Antibody Fv variants against an actinomycete carrier domain-containing protein

The target is a carrier domain-containing protein from Actinomycetes, and the sequence used may be one domain of it. The site considered is a mostly helical surface with adjoining loops, bearing both nonpolar and charged side chains.

Target sequence: MTSVEDLCTLISGQITWGRGQSPQQLTPDTMLLEMGLLDSLAIMQIVTALNSQAGIVLPDTEIVAANFRSPAALWKLIESLPAGATQ

Starting antibody Fv: VH: EVQLVQSGAEVKKPGESLKISCKGSGYTFTNREIGWVRQMPGKGLEWMGIIFPRKSLTRYSPSFQGQVTISADKSITTAYLQWSSLKASDTAMYYCARLSETQMLLFIDLWGQGTLVTVSS VL: DIVMTQTPLSSPVTLGQPASISCRSSQSITNRFGLLGLSWLQQRPGQPPRLLIYEVSNRASGVPDRFSGSGAGTDFTLKISRVEAEDVGVYYCMQSDIVSATFGGGTKVEIK

Structure prediction before any mutation:
């Protein structure tokens, strides 16, 4: 995971898109919560994918709605994490 | 009828394993998280952890991480709480709880009847 | 982790009189929409808990209007306007987020 665009791809893969829809291209500024794209299950799938696919462990205290408003908001959190986050 | 029905009371010895169950009925089981709550005799409520049954994703309270296993079998709409080796301090009432969500806020809207676990020599 | 502190620990009340239960969180629990994941539960003697109030002030289905919740920030209150015999039990506040929950220590309401 080296860019916010990588994060957009990861997030898009965890969203349940409507029947017959292709996954949409997300941008860093996509308003994930206001557009109704995430619920608690989708957020936990993103958290799990960050760990399994990128080795990023989010502290439980940071698994809050504010950090999932947009890919950019989540990326800012990821950039603030200590080096050496482990699986 | 929407309900959570737990398995019956258990009397065990230290070192024995145990798996207790919580069957949800009257709703779509995979649409709701299930939490587990411990109540030691004469004490308050303690959050143990949560499972998202659709993907079998679990998160544990720090005090219970590594102490118990939470799981679910969605084909029979049942969540489980499991110990590999019981201790006398595990003596408690255990509740399963169904969560509901409003704007990313979770709350418990349904409780099981409880399973009393007694661990003594 | 967030700590939820309830006061009083015990509230003996004369039948028909009000009761007030306080819950304080160790940090703010307000989300970005100004909503609070604070609930109140009632546990009658020998029974599982039941939901009374969710989102600070919303009564759950079947809960009498003598129960009300209020609060903001770190300070929350459950009020019973006129205590009835069936209100005897232990009351818990509960804070929840996406993955975790924390209970207060409980307040025992009893008729004196």
């Amino acid at each position: 995971m080296t860019s916010v665009e990588d994060l957009c791809t990861l997030i898009s893969g965890q969203i349940t898109w409507g029947r017959g829809q292709s996954p949409q291209q997300l941008t860093p500024d996509t308003m994930l919560l206001e557009m109704g794209l995430l619920d608690s299950l989708a957020i936990m799938q993103i958290v799990t994918a960050l760990n399994s696919q990128a080795g990023i462990v989010l502290p439980d205290t940071e698994i809050v709605a504010a950090n999932f408003r947009s890919p950019a908001a989540l990326w800012k959190l990821i950039e603030s994490l200590p080096a050496g986050a482990t699986q | 009828e929407v309900q959570l029905v737990q398995s019956g009371a258990e009397v065990k010895k230290p070192g024995e394993s145990l798996k207790i169950s919580c069957k949800g009925s009257g709703y779509t089981f995979t649409n709701r998280e299930i939490g587990w709550v411990r109540q030691m005799p004469g004490k308050g409520l303690e959050w143990m952890g949560i499972i998202f049954p659709r993907k079998s994703l679990t998160r544990y309270s720090p005090s219970f991480q590594g102490q118990v296993t939470i799981s679910a079998d969605k084909s029979i709409t049942t969540a489980y709480l499991q110990w590999s080796s019981l201790k006398a301090s595990d003596t408690a009432m255990y509740y399963c709880a169904r969560l509901s969500e409003t704007q990313m806020l979770l709350f418990i809207d349904l409780w099981g009847q409880g399973t009393l676990v007694t661990v003594s020599s | 982790d967030i700590v939820m502190t309830q006061t009083p620990l015990s509230s003996p009340v004369t039948l028909g009189q009000p009761a007030s239960i306080s819950c304080r969180s160790s940090q703010s629990i307000t989300n970005r929409f100004g909503l609070l994941g604070l609930s109140w539960l009632q546990q009658r003697p020998g029974q599982p808990p039941r939901l009374l109030i969710y989102e600070v002030s919303n009564r759950a289905s079947g809960v009498p209007d003598r129960f009300s919740g209020s609060g903001a920030g770190t300070d929350f209150t459950l009020k019973i306007s006129r205590v009835e015999a069936e209100d005897v039990g232990v009351y818990y506040c509960m804070q929840s987020d996406i993955v975790s929950a924390t209970f207060g220590g409980g307040t025992k309401v009893e008729i004196k």

All structures and binding outcomes here are computed predictions, with no measurements behind them. Binder residues carry the prefix H: for the heavy chain or L: for the light chain, and unprefixed residues belong to the target. Numbering is sequential along each chain. Each variant is made from the running best, initially the starting design, which has no reliable modelled position on the target.

The first variant combines H:p.Glu33Lys in CDR-H1 with H:p.Met104Lys in CDR-H3. Its predicted binding is worse than that of the start. The mutations reverse one charge and add another, but neither design docks convincingly, so contacts cannot explain the result.

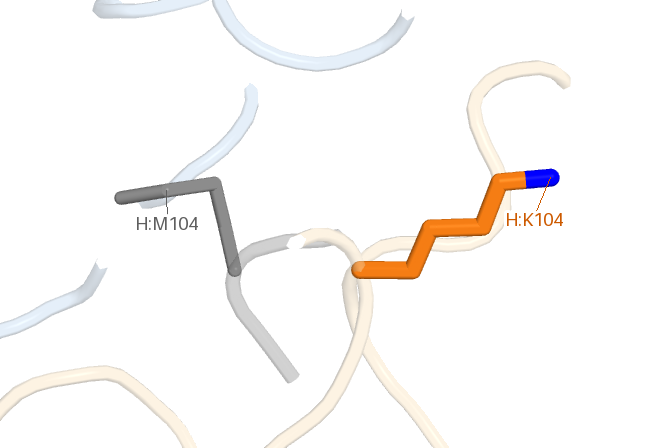
H:p.Met104Lys is shown with the old binder laid onto the new pose, the old side chain gray and the new one orange; target residues, blue in close-ups, are too distant to appear here. Throughout, dashed lines are the polar contacts of just the one model drawn; the text follows the consensus of the predictions, so the two can differ.

For binding to the target, the CDR-H2 pair H:p.Leu57Arg and H:p.Arg59Gln is predicted to be harmful. It moves a positive charge along the loop and removes a nonpolar side chain. Placement stays uncertain, and the two effects cannot be separated.

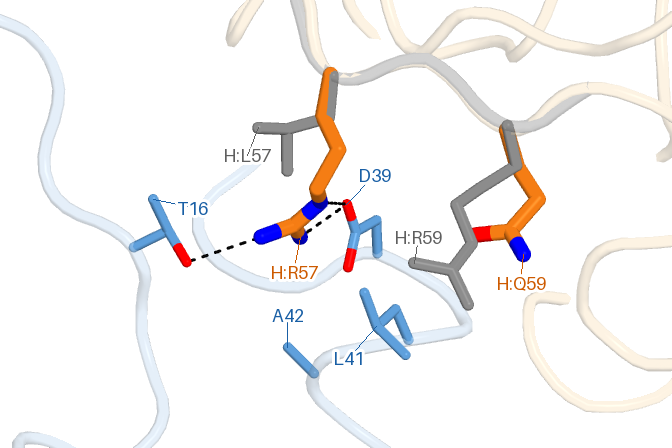
H:p.Leu57Arg and H:p.Arg59Gln are shown with Thr16, Asp39, Leu41 and Ala42, the old binder laid onto the new pose.

With the running best as reference, H:p.Arg59Leu alone is computed to be worse. Leucine removes the charge and shortens the side chain, but there is still no dependable interface from which to read a cause.

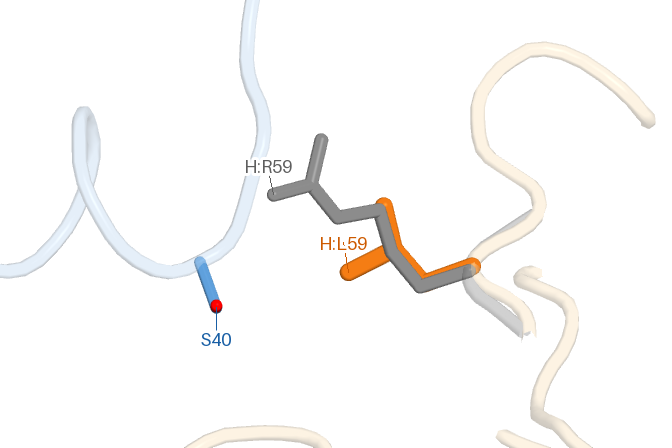
H:p.Arg59Leu is shown with Ser40, the old binder laid onto the new pose.

The CDR-H2 mutation H:p.Pro53Arg outperforms the running best in the prediction and is carried forward. The binder now takes a defined position, with H:Arg53 forming a salt bridge to Asp39 and resting against Leu41. Arginine plausibly suits this spot because its charged tip can meet the acid while its aliphatic stem covers the leucine.

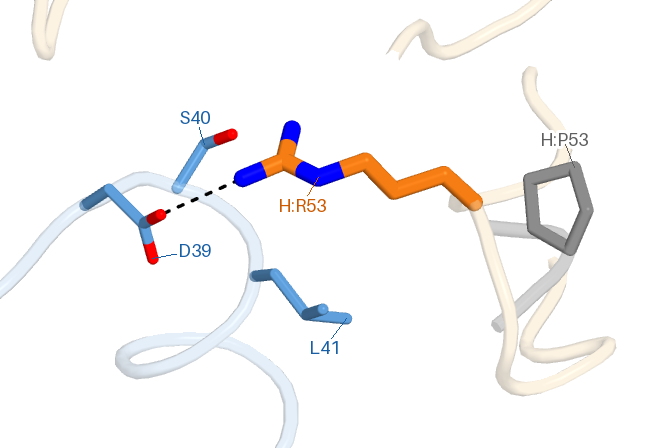
H:p.Pro53Arg is shown with Asp39, Ser40 and Leu41.

Relative to the running best, L:p.Ile98Phe in CDR-L3 is expected to bind far worse. L:Ile98 sits among Ser40, Ile43, Met44, Ile63 and Val64, whereas the variant has no reliable placement. This largely nonpolar patch may lack room for a rigid aromatic ring at that position.

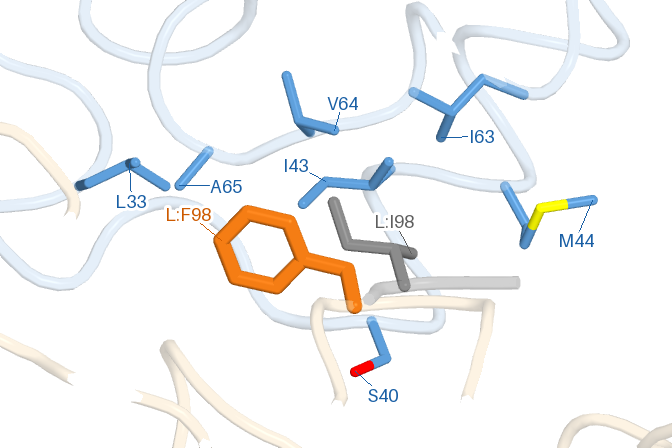
L:p.Ile98Phe is shown with residues including Ser40, Ile43, Met44, Ile63 and Val64.

Against the target, the H:p.Arg59Met variant is modelled to perform far worse than the running best. H:Arg59 lies against Met44 and forms a salt bridge with Asp60, and without it the docking becomes uncertain. Methionine could supply similar nonpolar contact but cannot pair with an acid, which suggests that the charge matters.

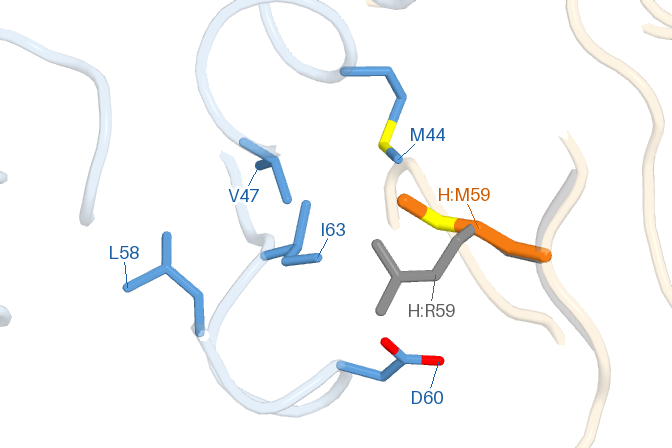
H:p.Arg59Met is laid onto the earlier pose, with Met44, Val47, Leu58, Asp60 and Ile63.

The L:p.Asp97Trp variant, in CDR-L3, is compared next. Its predicted binding is about equivalent, and it is not kept. L:Asp97 has no persistent target contact, while tryptophan reaches Leu33, Ile43, Ile63, Val64, Ala65 and Phe68. CDR-H3 also gains contacts at Asp39 and Ser40, but H:Phe52 and H:Arg53 leave Leu41, and H:Met104 leaves Leu33. The gains and losses may cancel.

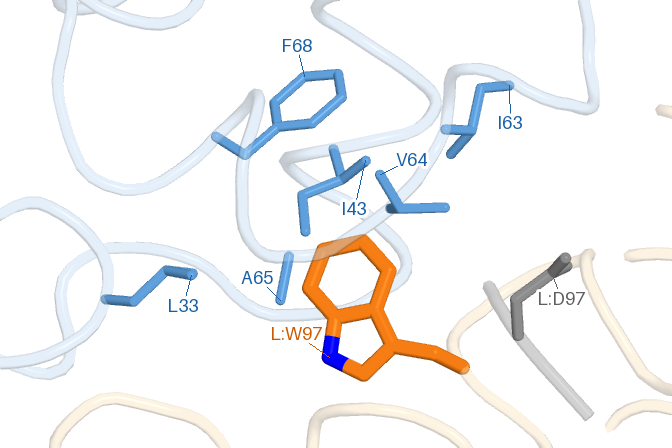
L:p.Asp97Trp is shown with Leu33, Ile43, Ile63, Val64, Ala65 and Phe68.

For predicted binding, L:p.Val99Glu in CDR-L3 is very harmful. L:Val99 touches Met44, Asp60 and Ile63, and the variant loses its defined position. Glutamate probably suffers both from the nonpolar surroundings and from repulsion by Asp60.

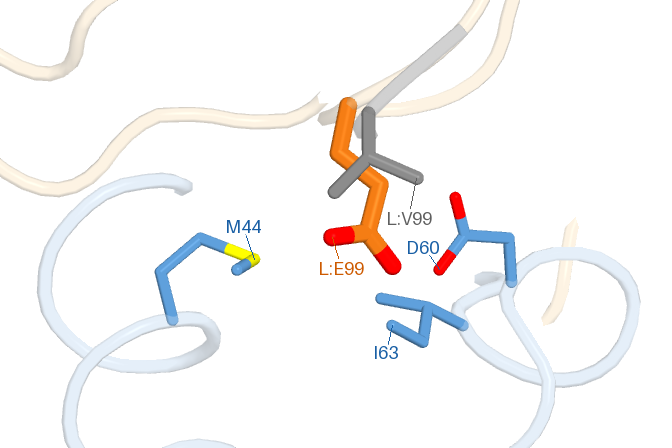
L:p.Val99Glu is laid onto the earlier pose, with Met44, Asp60 and Ile63.

Set against the running best, L:p.Arg32Ile in CDR-L1 is computed to be better and is kept. L:Arg32 forms a salt bridge with Glu34 but also presses against the like-charged Arg69. In a shifted pose, isoleucine instead meets Ile43, Ile63, Val64, Ala65 and Phe68. H:Gln103 and L:Phe33 gain contact with Asp39, and H:Gln103 makes a backbone hydrogen bond to Ser40, while H:Arg53 loses Asp39 and Leu41 and H:Met104 loses Leu33. Relief of repulsion and new nonpolar burial may outweigh the lost salt bridges.

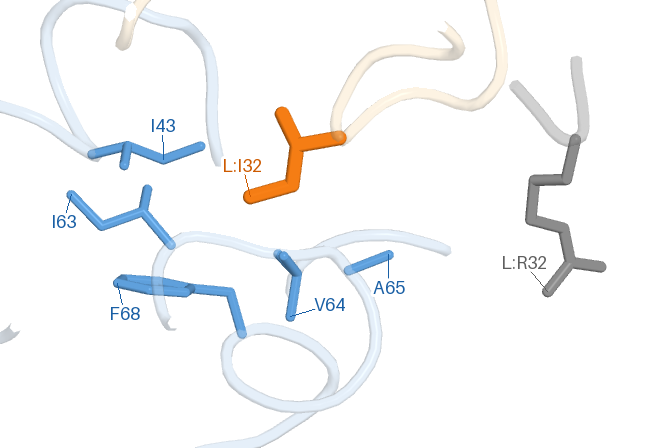
L:p.Arg32Ile is shown with Ile43, Ile63, Val64, Ala65 and Phe68, the old binder laid onto the new pose.

The mutation L:p.Val99Ile roughly matches the running best in the prediction and is not adopted. Either side chain contacts Ile63 in this pose, so the added carbon finds no new partner, and L:Ile32 loses its own contact with Ile63.

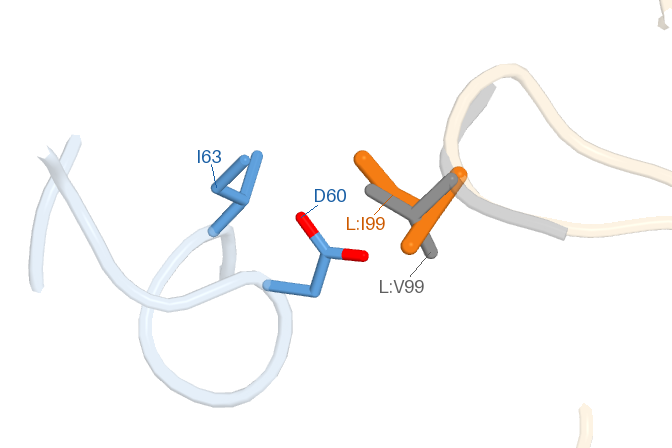
L:p.Val99Ile is shown with Asp60 and Ile63.

Relative to the running best, H:p.Leu57Lys is expected to bind far worse. H:Leu57 covers Met44 and Thr48, and the lysine variant cannot be placed with confidence. A likely reason is the cost of holding a charge against a helix face that offers it no acidic partner.

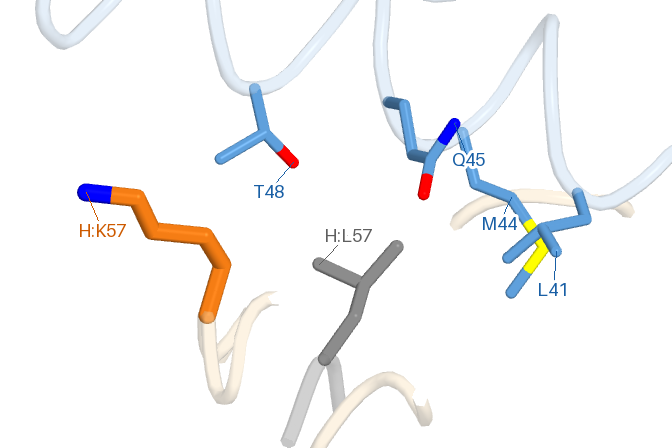
H:p.Leu57Lys is shown with Leu41, Met44, Gln45 and Thr48.

Against the target, the variant with H:p.Leu57Val and the CDR-L1 mutation L:p.Phe33Leu is modelled to perform far worse. Beforehand, H:Leu57 contacts Met44 and Thr48, and L:Phe33 contacts Leu33, Leu38, Asp39 and Ile43; afterwards the docking is unreliable. Shrinking both side chains may loosen two patches at once, but neither mutation can be blamed alone.

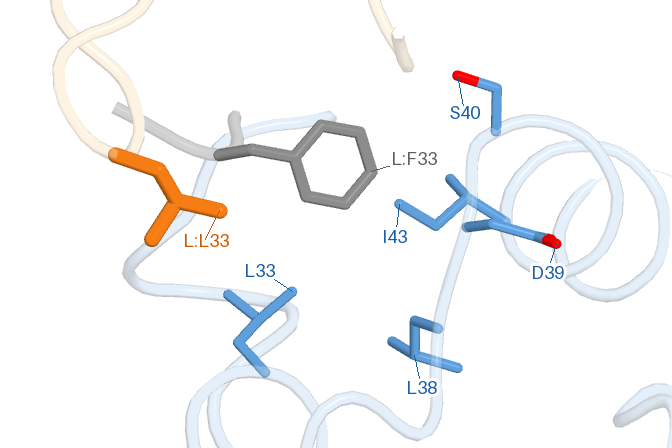
L:p.Phe33Leu is laid onto the earlier pose, with Leu33, Leu38, Asp39, Ser40 and Ile43.

The next variant pairs L:p.Phe33Val with L:p.Val99Ile. Its predicted binding is better, and both mutations are carried forward. The pose shifts: L:Val33 touches Glu34 in place of the phenylalanine's broader patch, and L:Ile99 reaches Met44 and Asp60 as well as Ile63. H:Arg53 regains Leu41 and its salt bridge to Asp39, and H:Met104 returns to Leu33, although H:Leu57 leaves Thr48 and L:Ile32 leaves Ile43 and Ile63. Since L:p.Val99Ile alone is neutral on the same background, the gain appears to need L:Val33, by itself or in concert with L:Ile99.

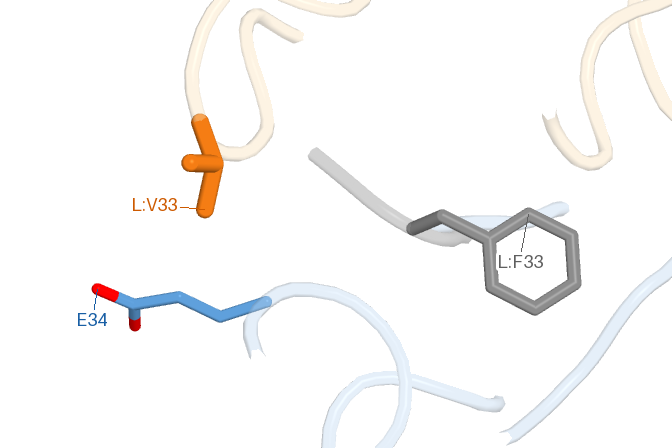
L:p.Phe33Val is shown with Glu34, the old binder laid onto the new pose.

For binding to the target, L:p.Ile99Phe is predicted to be very harmful. Isoleucine fits against Met44, Asp60 and Ile63, whereas phenylalanine leaves no credible docked arrangement. As at the neighbouring position, the ring is probably too bulky.

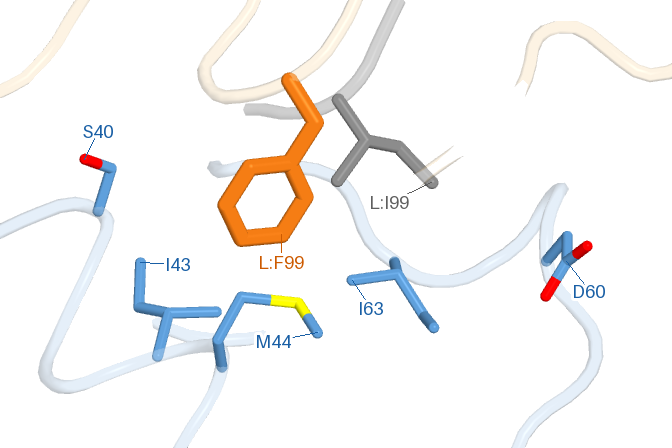
L:p.Ile99Phe is shown with Ser40, Ile43, Met44, Asp60 and Ile63.

With the running best as reference, L:p.Val33Lys is computed to be worse. Valine rests against Glu34, but lysine only grazes it and forms no salt bridge. A nearby opposite charge seems not to repay the loss of close contact.

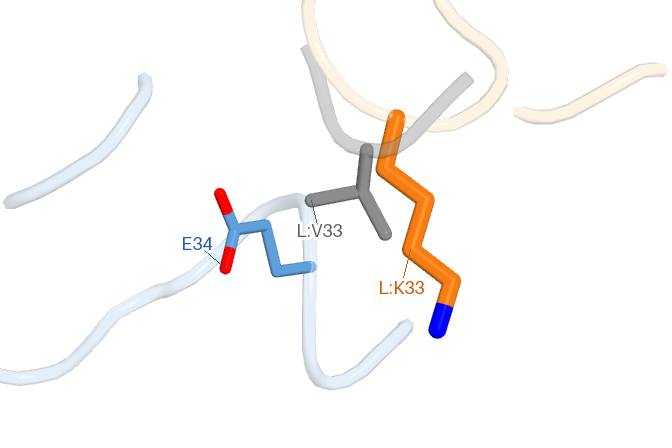
L:p.Val33Lys is shown with Glu34.

The pair H:p.Leu57Val and L:p.Ile98Val about matches the running best in the prediction and is not kept. H:Val57 only brushes Met44 and Thr48, where leucine sits against Met44, while L:Val98 preserves the contacts with Ser40, Ile43, Val64 and Ala65. Modest trimming that keeps both side chains nonpolar appears tolerable in this background.

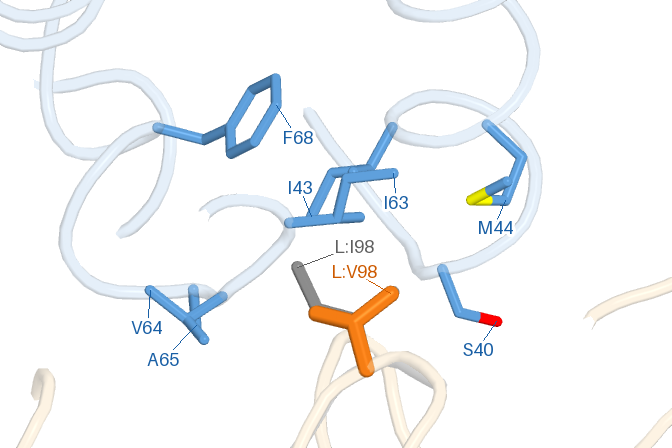
L:p.Ile98Val is shown with residues including Ser40, Ile43, Val64 and Ala65.

Relative to the running best, H:p.Leu57Gly is expected to bind far worse. Glycine removes the side chain that covers Met44, and the binder's position becomes uncertain. Lost packing and a more flexible CDR-H2 could both contribute.

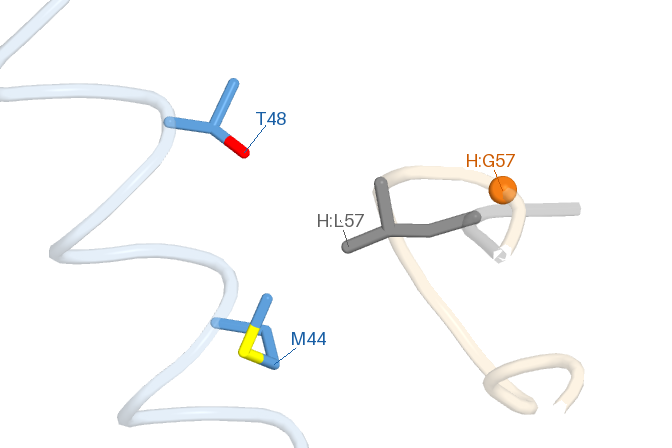
H:p.Leu57Gly is laid onto the earlier pose, with Met44 and Thr48.

Against the target, the H:p.Met104Val variant is modelled to perform better than the running best and is kept. Methionine contacts Leu33, Asp39 and Ile43, and valine retains only Leu33. Elsewhere, L:Leu35 gains Leu33 and L:Ile98 gains Phe68, while H:Lys55 loses Gln45. The compact side chain may let the light chain settle closer.

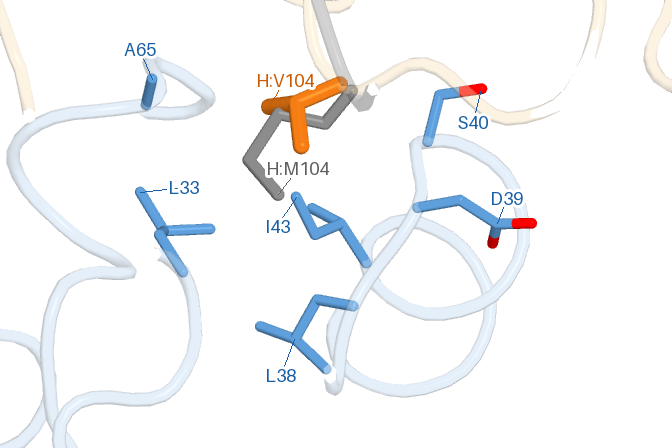
H:p.Met104Val is shown with Leu33, Leu38, Asp39, Ser40, Ile43 and Ala65.

The overall best design carries H:p.Pro53Arg, H:p.Met104Val, L:p.Arg32Ile, L:p.Phe33Val and L:p.Val99Ile. It is predicted to bind far better than the start, with a confidently modelled interface.

Final sequence: VH: EVQLVQSGAEVKKPGESLKISCKGSGYTFTNREIGWVRQMPGKGLEWMGIIFRRKSLTRYSPSFQGQVTISADKSITTAYLQWSSLKASDTAMYYCARLSETQVLLFIDLWGQGTLVTVSS VL: DIVMTQTPLSSPVTLGQPASISCRSSQSITNIVGLLGLSWLQQRPGQPPRLLIYEVSNRASGVPDRFSGSGAGTDFTLKISRVEAEDVGVYYCMQSDIISATFGGGTKVEIK

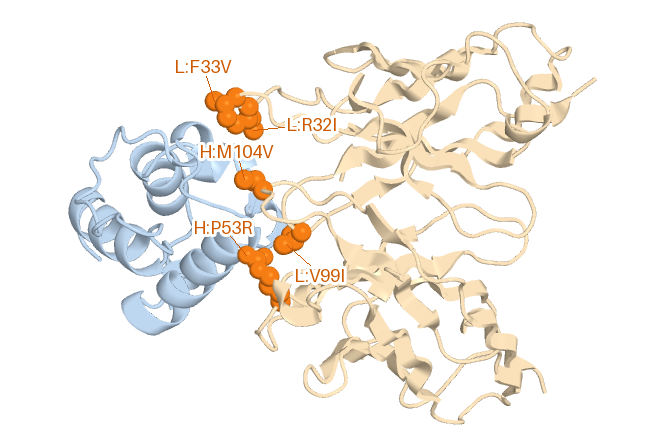
The final complex is shown with the target pale blue, the binder pale orange and the side chains that differ from the start as orange spheres.

For this target, the predictions favor a nonpolar centre flanked by positive charges that pair with acids. H:Arg53 and H:Arg59 supply the salt bridges to Asp39 and Asp60. L:Ile98 and L:Ile99 cover the patch around Ile43, Met44 and Ile63, and H:Leu57 adds to the cover of Met44. Branched aliphatic side chains suit these three positions, with valine tolerated in some backgrounds. Compact nonpolar residues are also favored at H:Val104 and L:Val33 beside Leu33, and at L:Ile32 beside Ala65 and Ala66. H:Phe52 and L:Leu35 add packing, and H:Gln103 and L:Asp97 hydrogen-bond to the backbone of Ser40 and Ala65, respectively, though no variant shows these contacts to be essential.

The predictions disfavor phenylalanine in place of L:Ile98 or L:Ile99, an acid facing Asp60, loss of H:Arg59, and lysine or glycine in place of H:Leu57. They also disfavor arginine in place of L:Ile32 and lysine in place of L:Val33, despite the nearby Glu34. A larger side chain with more contacts is not necessarily preferred, apparently because it can disturb the fit elsewhere.